Mutating a nanobody against thymidylate kinase

This site on thymidylate kinase from Actinomycetes mixes aromatic side chains with many charged ones, spread over helices and loops. A binder, here a nanobody, must fit that surface while compensating polar groups for the water they lose. All structures and binding effects below are model predictions, so experiments might show something different.

Target sequence: MITGRRYAALDGHDGCGKSTLAQAVAERVGAQVLKPYPDSLGDHIAWLWGGERFAEADALARSSIERVLEKSDPARPVLFDRCWSTMFTVLPESYWQAWYPLCPTVLCHADTKVVMDRLAERGEDPGDFEEHEYYQRLYRSHAALSPDTLLLDTSERPFEACVTDIVEFLSW

Starting nanobody: QLQLVESGGGLVQAGGSLRLSCTASGSGYSMGWFRQGPGKEREFVAVIYYSDGSTYYVDSVKGRFTISRDNAKNTLYLQMNSLKSEDTAVYYCAARSTSYIFRFYWGKGTRVTVSS

Predicted complex (target, then binder):
């Protein structure tokens, strides 16, 4: 998918601090943050998923990744805010092969109470505890799919320590 | 917890029309319809997206069904025209917040029977 360019992703469940970390890391390493699944597109993908329209969800996601890359600065590294791991929560495994090789990825996670508190503080519906537990386990399970994955717990680790961990993982 | 209450189901002759309603206990959701026919899996019918108000339909209902909503009443509608026997199903109202990819809220369903 991406050739000759440094790229990685921050992925994981909502409320784990991905976007804030991605911006801080990108500033530190001179990268650009790309968001392939903005809220409106993510909503379309979710409704396609709910209707079992997986081929269309896959095509929409992959097309958006291509589109954000085309509009990006080709001289700078790319840090995706969500990428393959998000889509593996949507797509059946029969679609996963086309996503390989998987880019280096930081999978962010946090205690579910912390996630729910963060969502509520942002004025968002904090949701259901068991659903958060389910998705957090699902995202963490994706670490087994590639050796180029860092599991990062954002619950109590200081923000700057998380940034440092990611920068060291990237080795850019 | 979001509540969704469907109404408007019933018995109708093939070629006839029926309008389903779904009242939501809250706002800020994309809303849509699924249906489950006898012996079949639940299938997507139509959605109206919260972000831009655009609509999407399964191919089998395009041109016959129209989804709409009244945001002041938190009510979703499905106008069903030119009904066919294969449209016989329990119709479920569904909603999701754009904040969570994984959450759908479901109504209890309303039965539509299309007689030949």
């Amino acid at each position: 998918m991406i050739t000759g360019r440094r790229y990685a992703a921050l992925d994981g469940h909502d409320g784990c601090g991905k976007s804030t970390l991605a911006q801080a890391v990108a500033e530190r390493v001179g990268a650009q943050v790309l968001k392939p699944y903005p809220d409106s597109l993510g909503d379309h993908i979710a409704w396609l998923w709910g209707g079992e329209r997986f081929a269309e969800a896959d095509a929409l996601a992959r097309s958006s990744i291509e589109r954000v890359l085309e509009k990006s600065d080709p001289a700078r590294p790319v840090l995706f805010d969500r990428c393959w791991s998000t889509m593996f929560t949507v797509l059946p495994e029969s679609y996963w092969q086309a996503w390989y090789p998987l880019c280096p990825t930081v999978l962010c996670h946090a205690d579910t109470k912390v996630v729910m508190d963060r969502l509520a503080e942002r004025g968002e519906d904090p949701g259901d505890f068991e659903e958060h537990e389910y998705y957090q386990r699902l995202y963490r399970s994706h670490a087994a799919l590639s050796p180029d994955t860092l599991l990062l717990d954002t619950s109590e680790r200081p923000f700057e320590a998380c940034v440092t961990d990611i920068v060291e993982f990237l080795s850019w | 917890q979001l509540q969704l209450v469907e109404s408007g189901g019933g018995l109708v002759q093939a070629g006839g029309s029926l309008r389903l309603s779904c009242t939501a206990s809250g706002s800020g959701y994309s809303m849509g319809w699924f249906r489950q026919g006898p012996g079949k899996e639940r299938e997507f019918v139509a959605v109206i997206y919260y972000s831009d108000g655009s609509t999407y339909y399964v191919d089998s209902v395009k041109g016959r069904f129209t989804i709409s909503r009244d945001n002041a009443k938190n009510t979703l509608y499905l106008q069903m025209n030119s009904l066919k026997s294969e449209d016989t199903a329990v119709y479920y109202c569904a909603a999701r917040s754009t904040s969570y990819i994984f959450r759908f809220y479901w109504g209890k369903g309303t039965r539509v029977t299309v007689s030949s």

Residues are numbered sequentially along each chain, without an antibody numbering scheme. Each round mutates the best design so far and is compared with it.

1. Problem: Describe the predicted binding consequence of S54Q with F102A. Solution: Decline. Binder F102 rests against target Y135, whereas alanine only grazes target E131. Position 54 gives up a marginal contact with target H44. Losing the ring seems the likelier cause, but neither mutation is tested alone. The starting design stays.

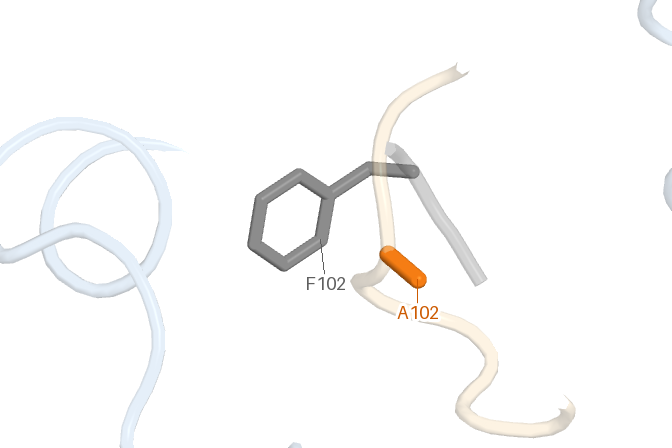
F102A, with the old binder laid onto the new pose and no target residue near enough to draw; close-ups show old side chains gray, new ones orange and target residues blue. Throughout, dashed lines are the polar contacts of just the one model drawn; the text counts only contacts that most of the models share.

2. Problem: Can you explain how F102Y affects recognition of the target? Solution: Predicted recognition improves. Where phenylalanine meets only target Y135, tyrosine lies against target H13, W49, T89, Y135 and Y139, hydrogen bonding to T89 and Y139. A ring with a polar tip appears to suit this aromatic, partly polar pocket. Binder Y100 also gains contacts with target H13 and E131. F102Y is carried forward.

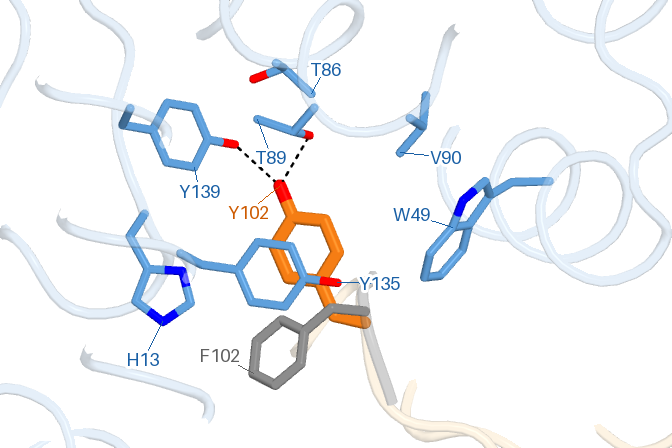
F102Y with target H13, W49, T89, Y135 and Y139.

3. Problem: With Y100R, would the binder hold the target more firmly? Solution: No, it is predicted to hold far less firmly. Binder Y100 touches target H13, D14, E131 and H132 and hydrogen bonds to E131. Arginine trades these for a salt bridge to target D14 and a hydrogen bond to the target D125 backbone. Binder Y49 and the binder I101 backbone each lose a hydrogen bond too. In this setting, the new charge pair apparently cannot repay those losses.

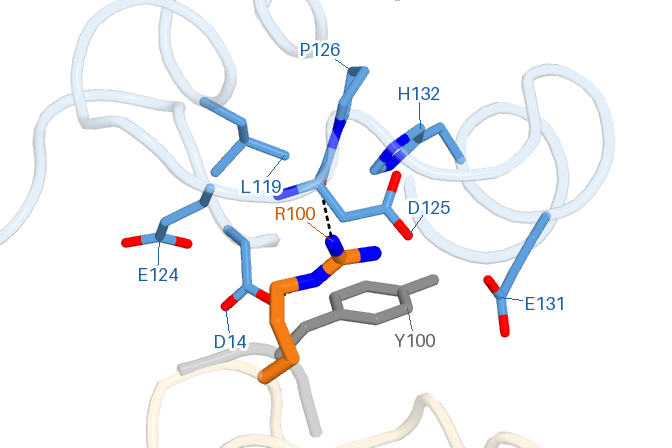
Y100R with target D14, D125, E131 and H132.

4. Problem: What verdict sums up the modelled effect of Y49F on binding? Solution: Decline. Either ring lies against target D43, H44 and W47, but phenylalanine lacks the hydroxyl that hydrogen bonds to H44. That loss may explain the result, although contacts also shift elsewhere, with binder Y100 leaving target H13 and D14.

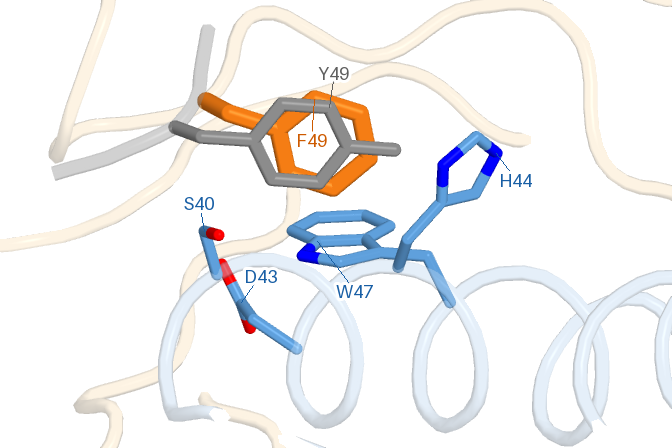
Y49F with target S40, D43, H44 and W47.

5. Problem: How does S99T change the binder's recognition of the target? Solution: Recognition is predicted to suffer. Binder S99 hydrogen bonds to target E124, while threonine merely touches it. Neighbouring binder residues Y100 and I101 lose contacts with target D14. Threonine retains a hydroxyl, so its extra methyl group may be disturbing the loop's fit.

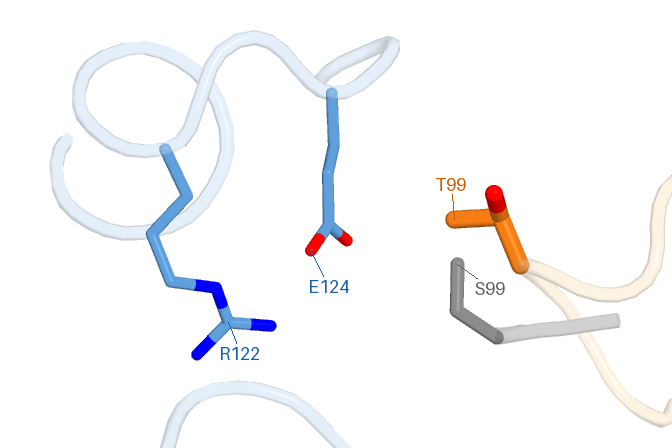
S99T with target R122 and E124.

6. Problem: Would T98P together with Y100R give a firmer hold? Solution: Yes, the computed hold is firmer. Proline keeps threonine's contact with target D43 and adds target D39. Replacing the tyrosine's contacts, binder R100 forms salt bridges with target D14 and E124, leans on target L119 and hydrogen bonds to the target D125 backbone. Binder R103 gains a salt bridge to target D128. Since Y100R alone fares badly, proline may shape the loop to suit arginine, though T98P alone is untested. Both mutations are carried forward.

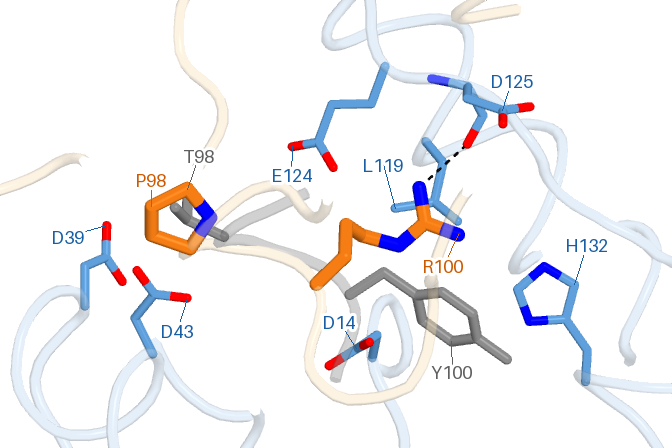
T98P and Y100R with target D14, D39, D43, L119, E124 and D125.

7. Problem: Briefly describe the predicted binding consequence of S30R. Solution: A steep decline. Binder S30 hydrogen bonds to target D43 and sits against target W47. With arginine, the binder cannot be placed reliably, so its new contacts are unknown. The long side chain may lack room, despite the acid nearby.

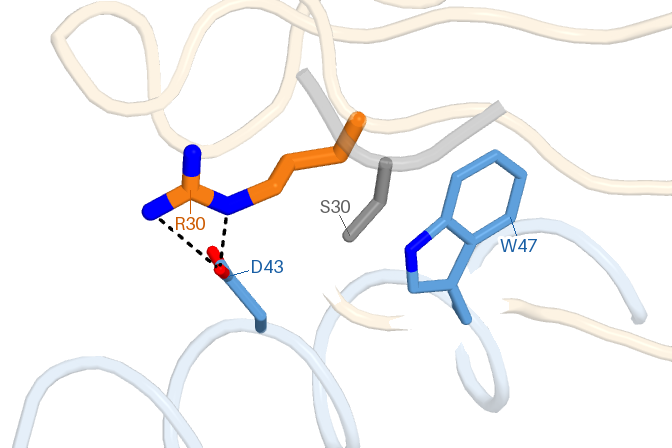
S30R with target D43 and W47.

8. Problem: What does A95V do to recognition of the target? Solution: Modelled recognition suffers greatly. Alanine and valine both only brush target W47. Binder Y56 loses packing against target R53, while binder F104 gains it against target G50. These small changes do not explain so large a drop.

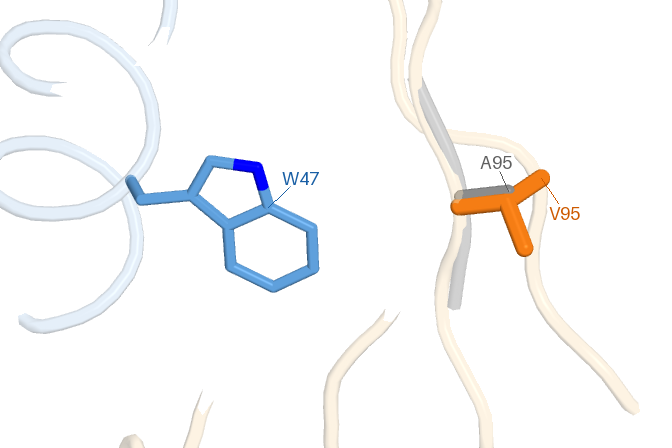
A95V with target W47.

9. Problem: If the binder carried Y56W, would it grip more firmly? Solution: Yes, a firmer grip is expected. Binder Y56 touches and hydrogen bonds to target R53. Tryptophan gives up that bond but spans both R53 and target H44. Binder Y49 regains its hydrogen bond to H44, and binder F44 now reaches R53. The broader ring probably covers this patch better. Y56W joins the best design so far.

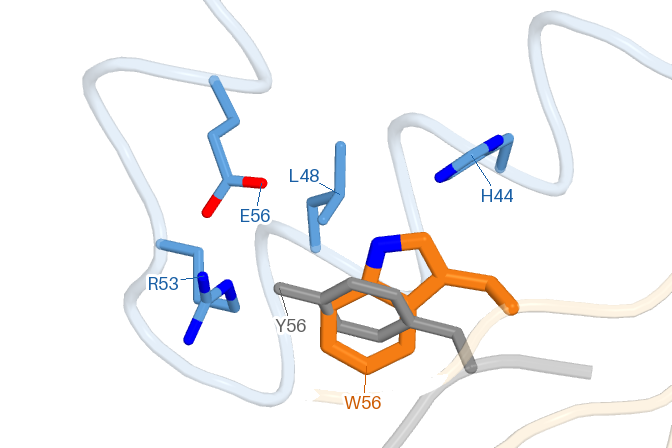
Y56W with target H44, L48, R53 and E56.

10. Problem: Sum up the computed effect of F104L on binding. Solution: A large decline. Binder F104 nestles against target A46, W47, W49 and G50, and the leucine variant yields no trustworthy arrangement of the complex. Leucine is also hydrophobic, which suggests that the ring's size and flatness matter here.

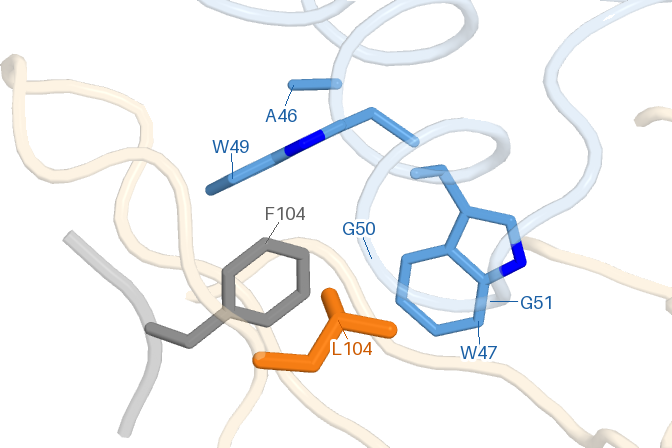
F104L with target A46, W47, W49, G50 and G51.

11. Problem: How well does the binder recognise the target after Y102F? Solution: Far less well, according to the prediction. Removing the hydroxyl removes the hydrogen bonds to target T89 and Y139. The ring keeps target W49 but otherwise shifts to target I45, A46, T86 and V90. Together with round 2, this suggests that the hydroxyl anchors the ring in its pocket.

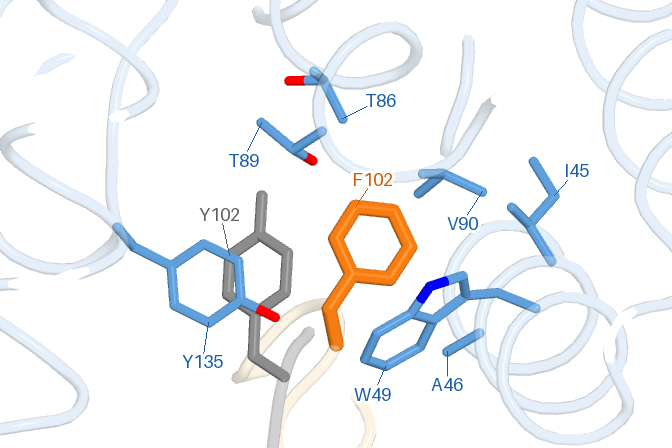
Y102F with target I45, A46, W49, T86, T89, V90 and Y135.

12. Problem: Would the binder hold on more firmly with Y50R and Y102D? Solution: No, the predicted hold is far weaker, and no dependable bound structure emerges. Binder Y50 only skims target D43, whereas binder Y102 fills the pocket around target T89 and Y139. Putting a short, charged side chain there is plausibly costly, but the two mutations' effects cannot be separated.

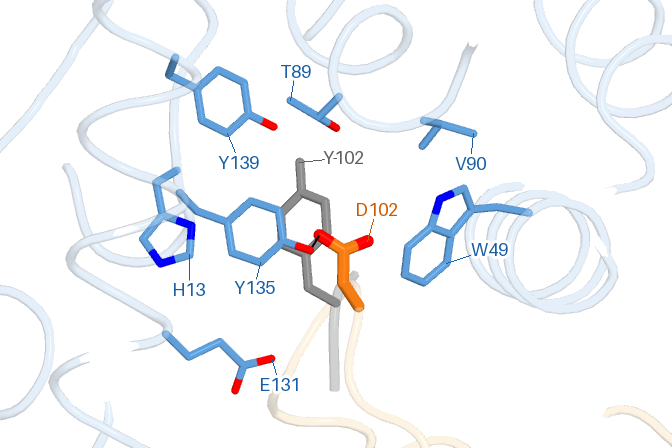
Y102D with target H13, W49, T89, Y135 and Y139.

13. Problem: Give a verdict on the expected binding consequence of Y105D. Solution: Decline. Binder Y105 hydrogen bonds to target D125, while aspartate finds no lasting partner. It is shorter and probably repelled by this acidic target loop. Binder R100, I101 and Y102 also lose some packing.

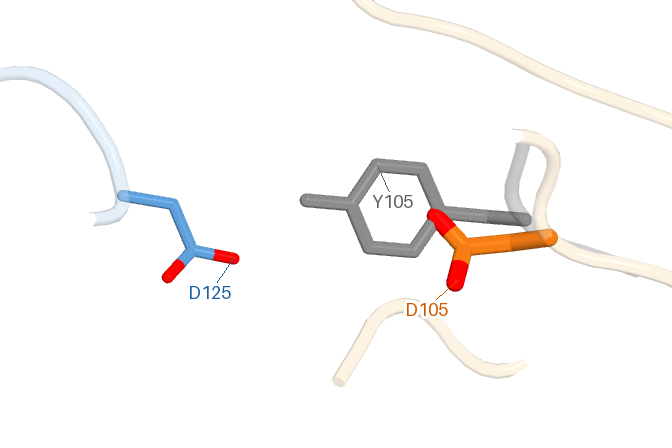
Y105D with target D125.

14. Problem: Can you work out the effect of R103Y on recognition? Solution: Predicted recognition suffers severely. Binder R103 forms salt bridges with target D125, D128 and E131, whereas tyrosine simply rests on target G127 and E131. A neutral ring seems a poor substitute for a positive charge among clustered acids. Binder Y49 also loses its hydrogen bond to target H44.

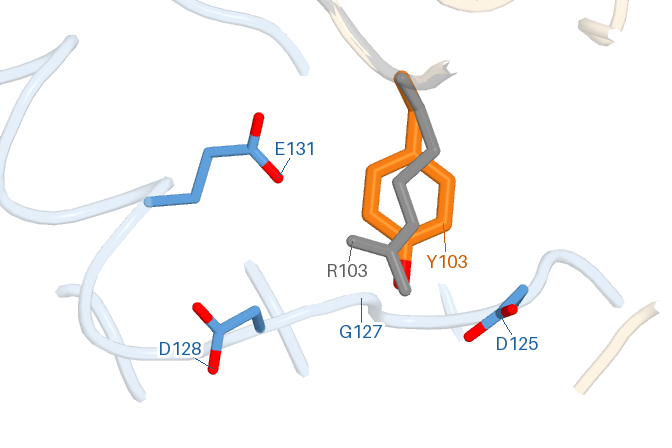
R103Y with target D125, G127, D128 and E131.

15. Problem: Would combining V47L and Y49F tighten the hold? Solution: No, the modelled hold is much looser. Binder V47 and Y49 both touch target W47, and Y49 hydrogen bonds to target H44. The variant's position on the target is too uncertain to assign contacts. Y49F costs less by itself in round 4, hinting that leucine adds crowding, but that comparison involves an earlier design.

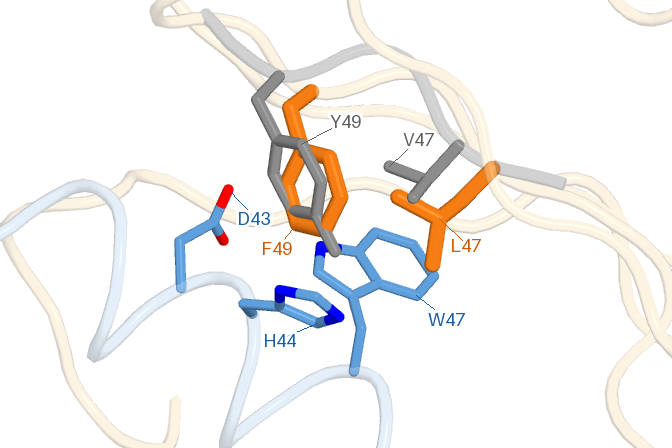
V47L and Y49F with target D43, H44 and W47.

16. Problem: What is the predicted effect of Y49L on binding? Solution: Decline. Tyrosine lies against target D43, H44 and W47 and hydrogen bonds to H44, while leucine makes only glancing contact with target S40, D43 and W47. Binder F44 also loses target W47 and R53. As in round 4, a hydrophobic side chain alone appears insufficient.

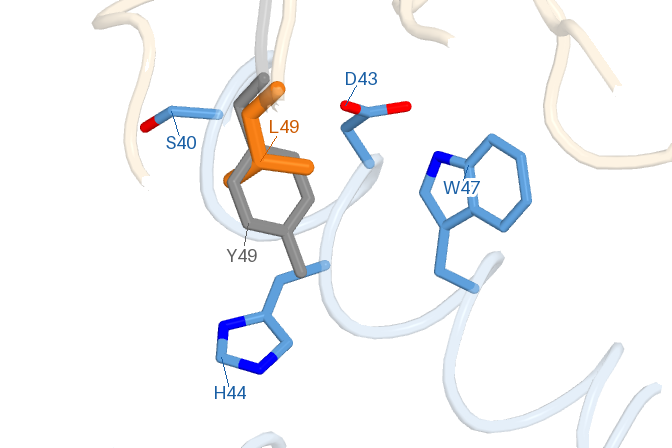
Y49L with target S40, D43, H44 and W47.

The best design overall comes from round 9 and carries Y56W, T98P, Y100R and F102Y. It is predicted to bind far better than the starting nanobody, with a confidently modelled interface.

Final sequence: QLQLVESGGGLVQAGGSLRLSCTASGSGYSMGWFRQGPGKEREFVAVIYYSDGSTWYVDSVKGRFTISRDNAKNTLYLQMNSLKSEDTAVYYCAARSPSRIYRFYWGKGTRVTVSS

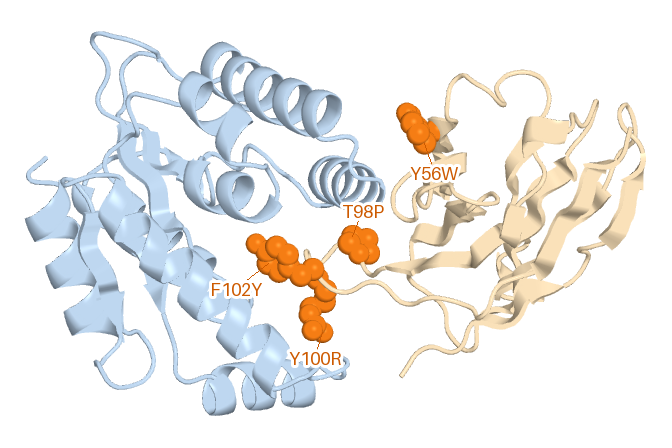
The final complex, with the target pale blue, the binder pale orange and side chains that differ from the start as orange spheres.

The predictions favor a binder that serves three parts of this target. Around target W47, they favor a close, largely hydrophobic fit, supplied by binder S30, F34, F44, V47, Y49, A94, R96 and F104, with R96 also pairing with target D43. Among the side chains tried, the binder does best with a small polar serine at 30, a hydrogen-bonding tyrosine at 49, a phenylalanine ring at 104 and a broad tryptophan at 56.

In the pocket lined by target T89, Y135 and Y139, they favor tyrosine at binder position 102, which offers both a ring and a hydroxyl. Along the acidic stretch from target E124 to E131, they favor positive charge at binder 103 and hydrogen bond donors such as binder S99 and Y105. Binder R100 is favored only alongside P98.

The predictions argue against enlarging binder S30 or A95, removing the hydroxyl at 49 or 102, replacing the rings at 49 or 104 with leucine, and facing the target's acids with a neutral ring at 103 or a negative charge at 105.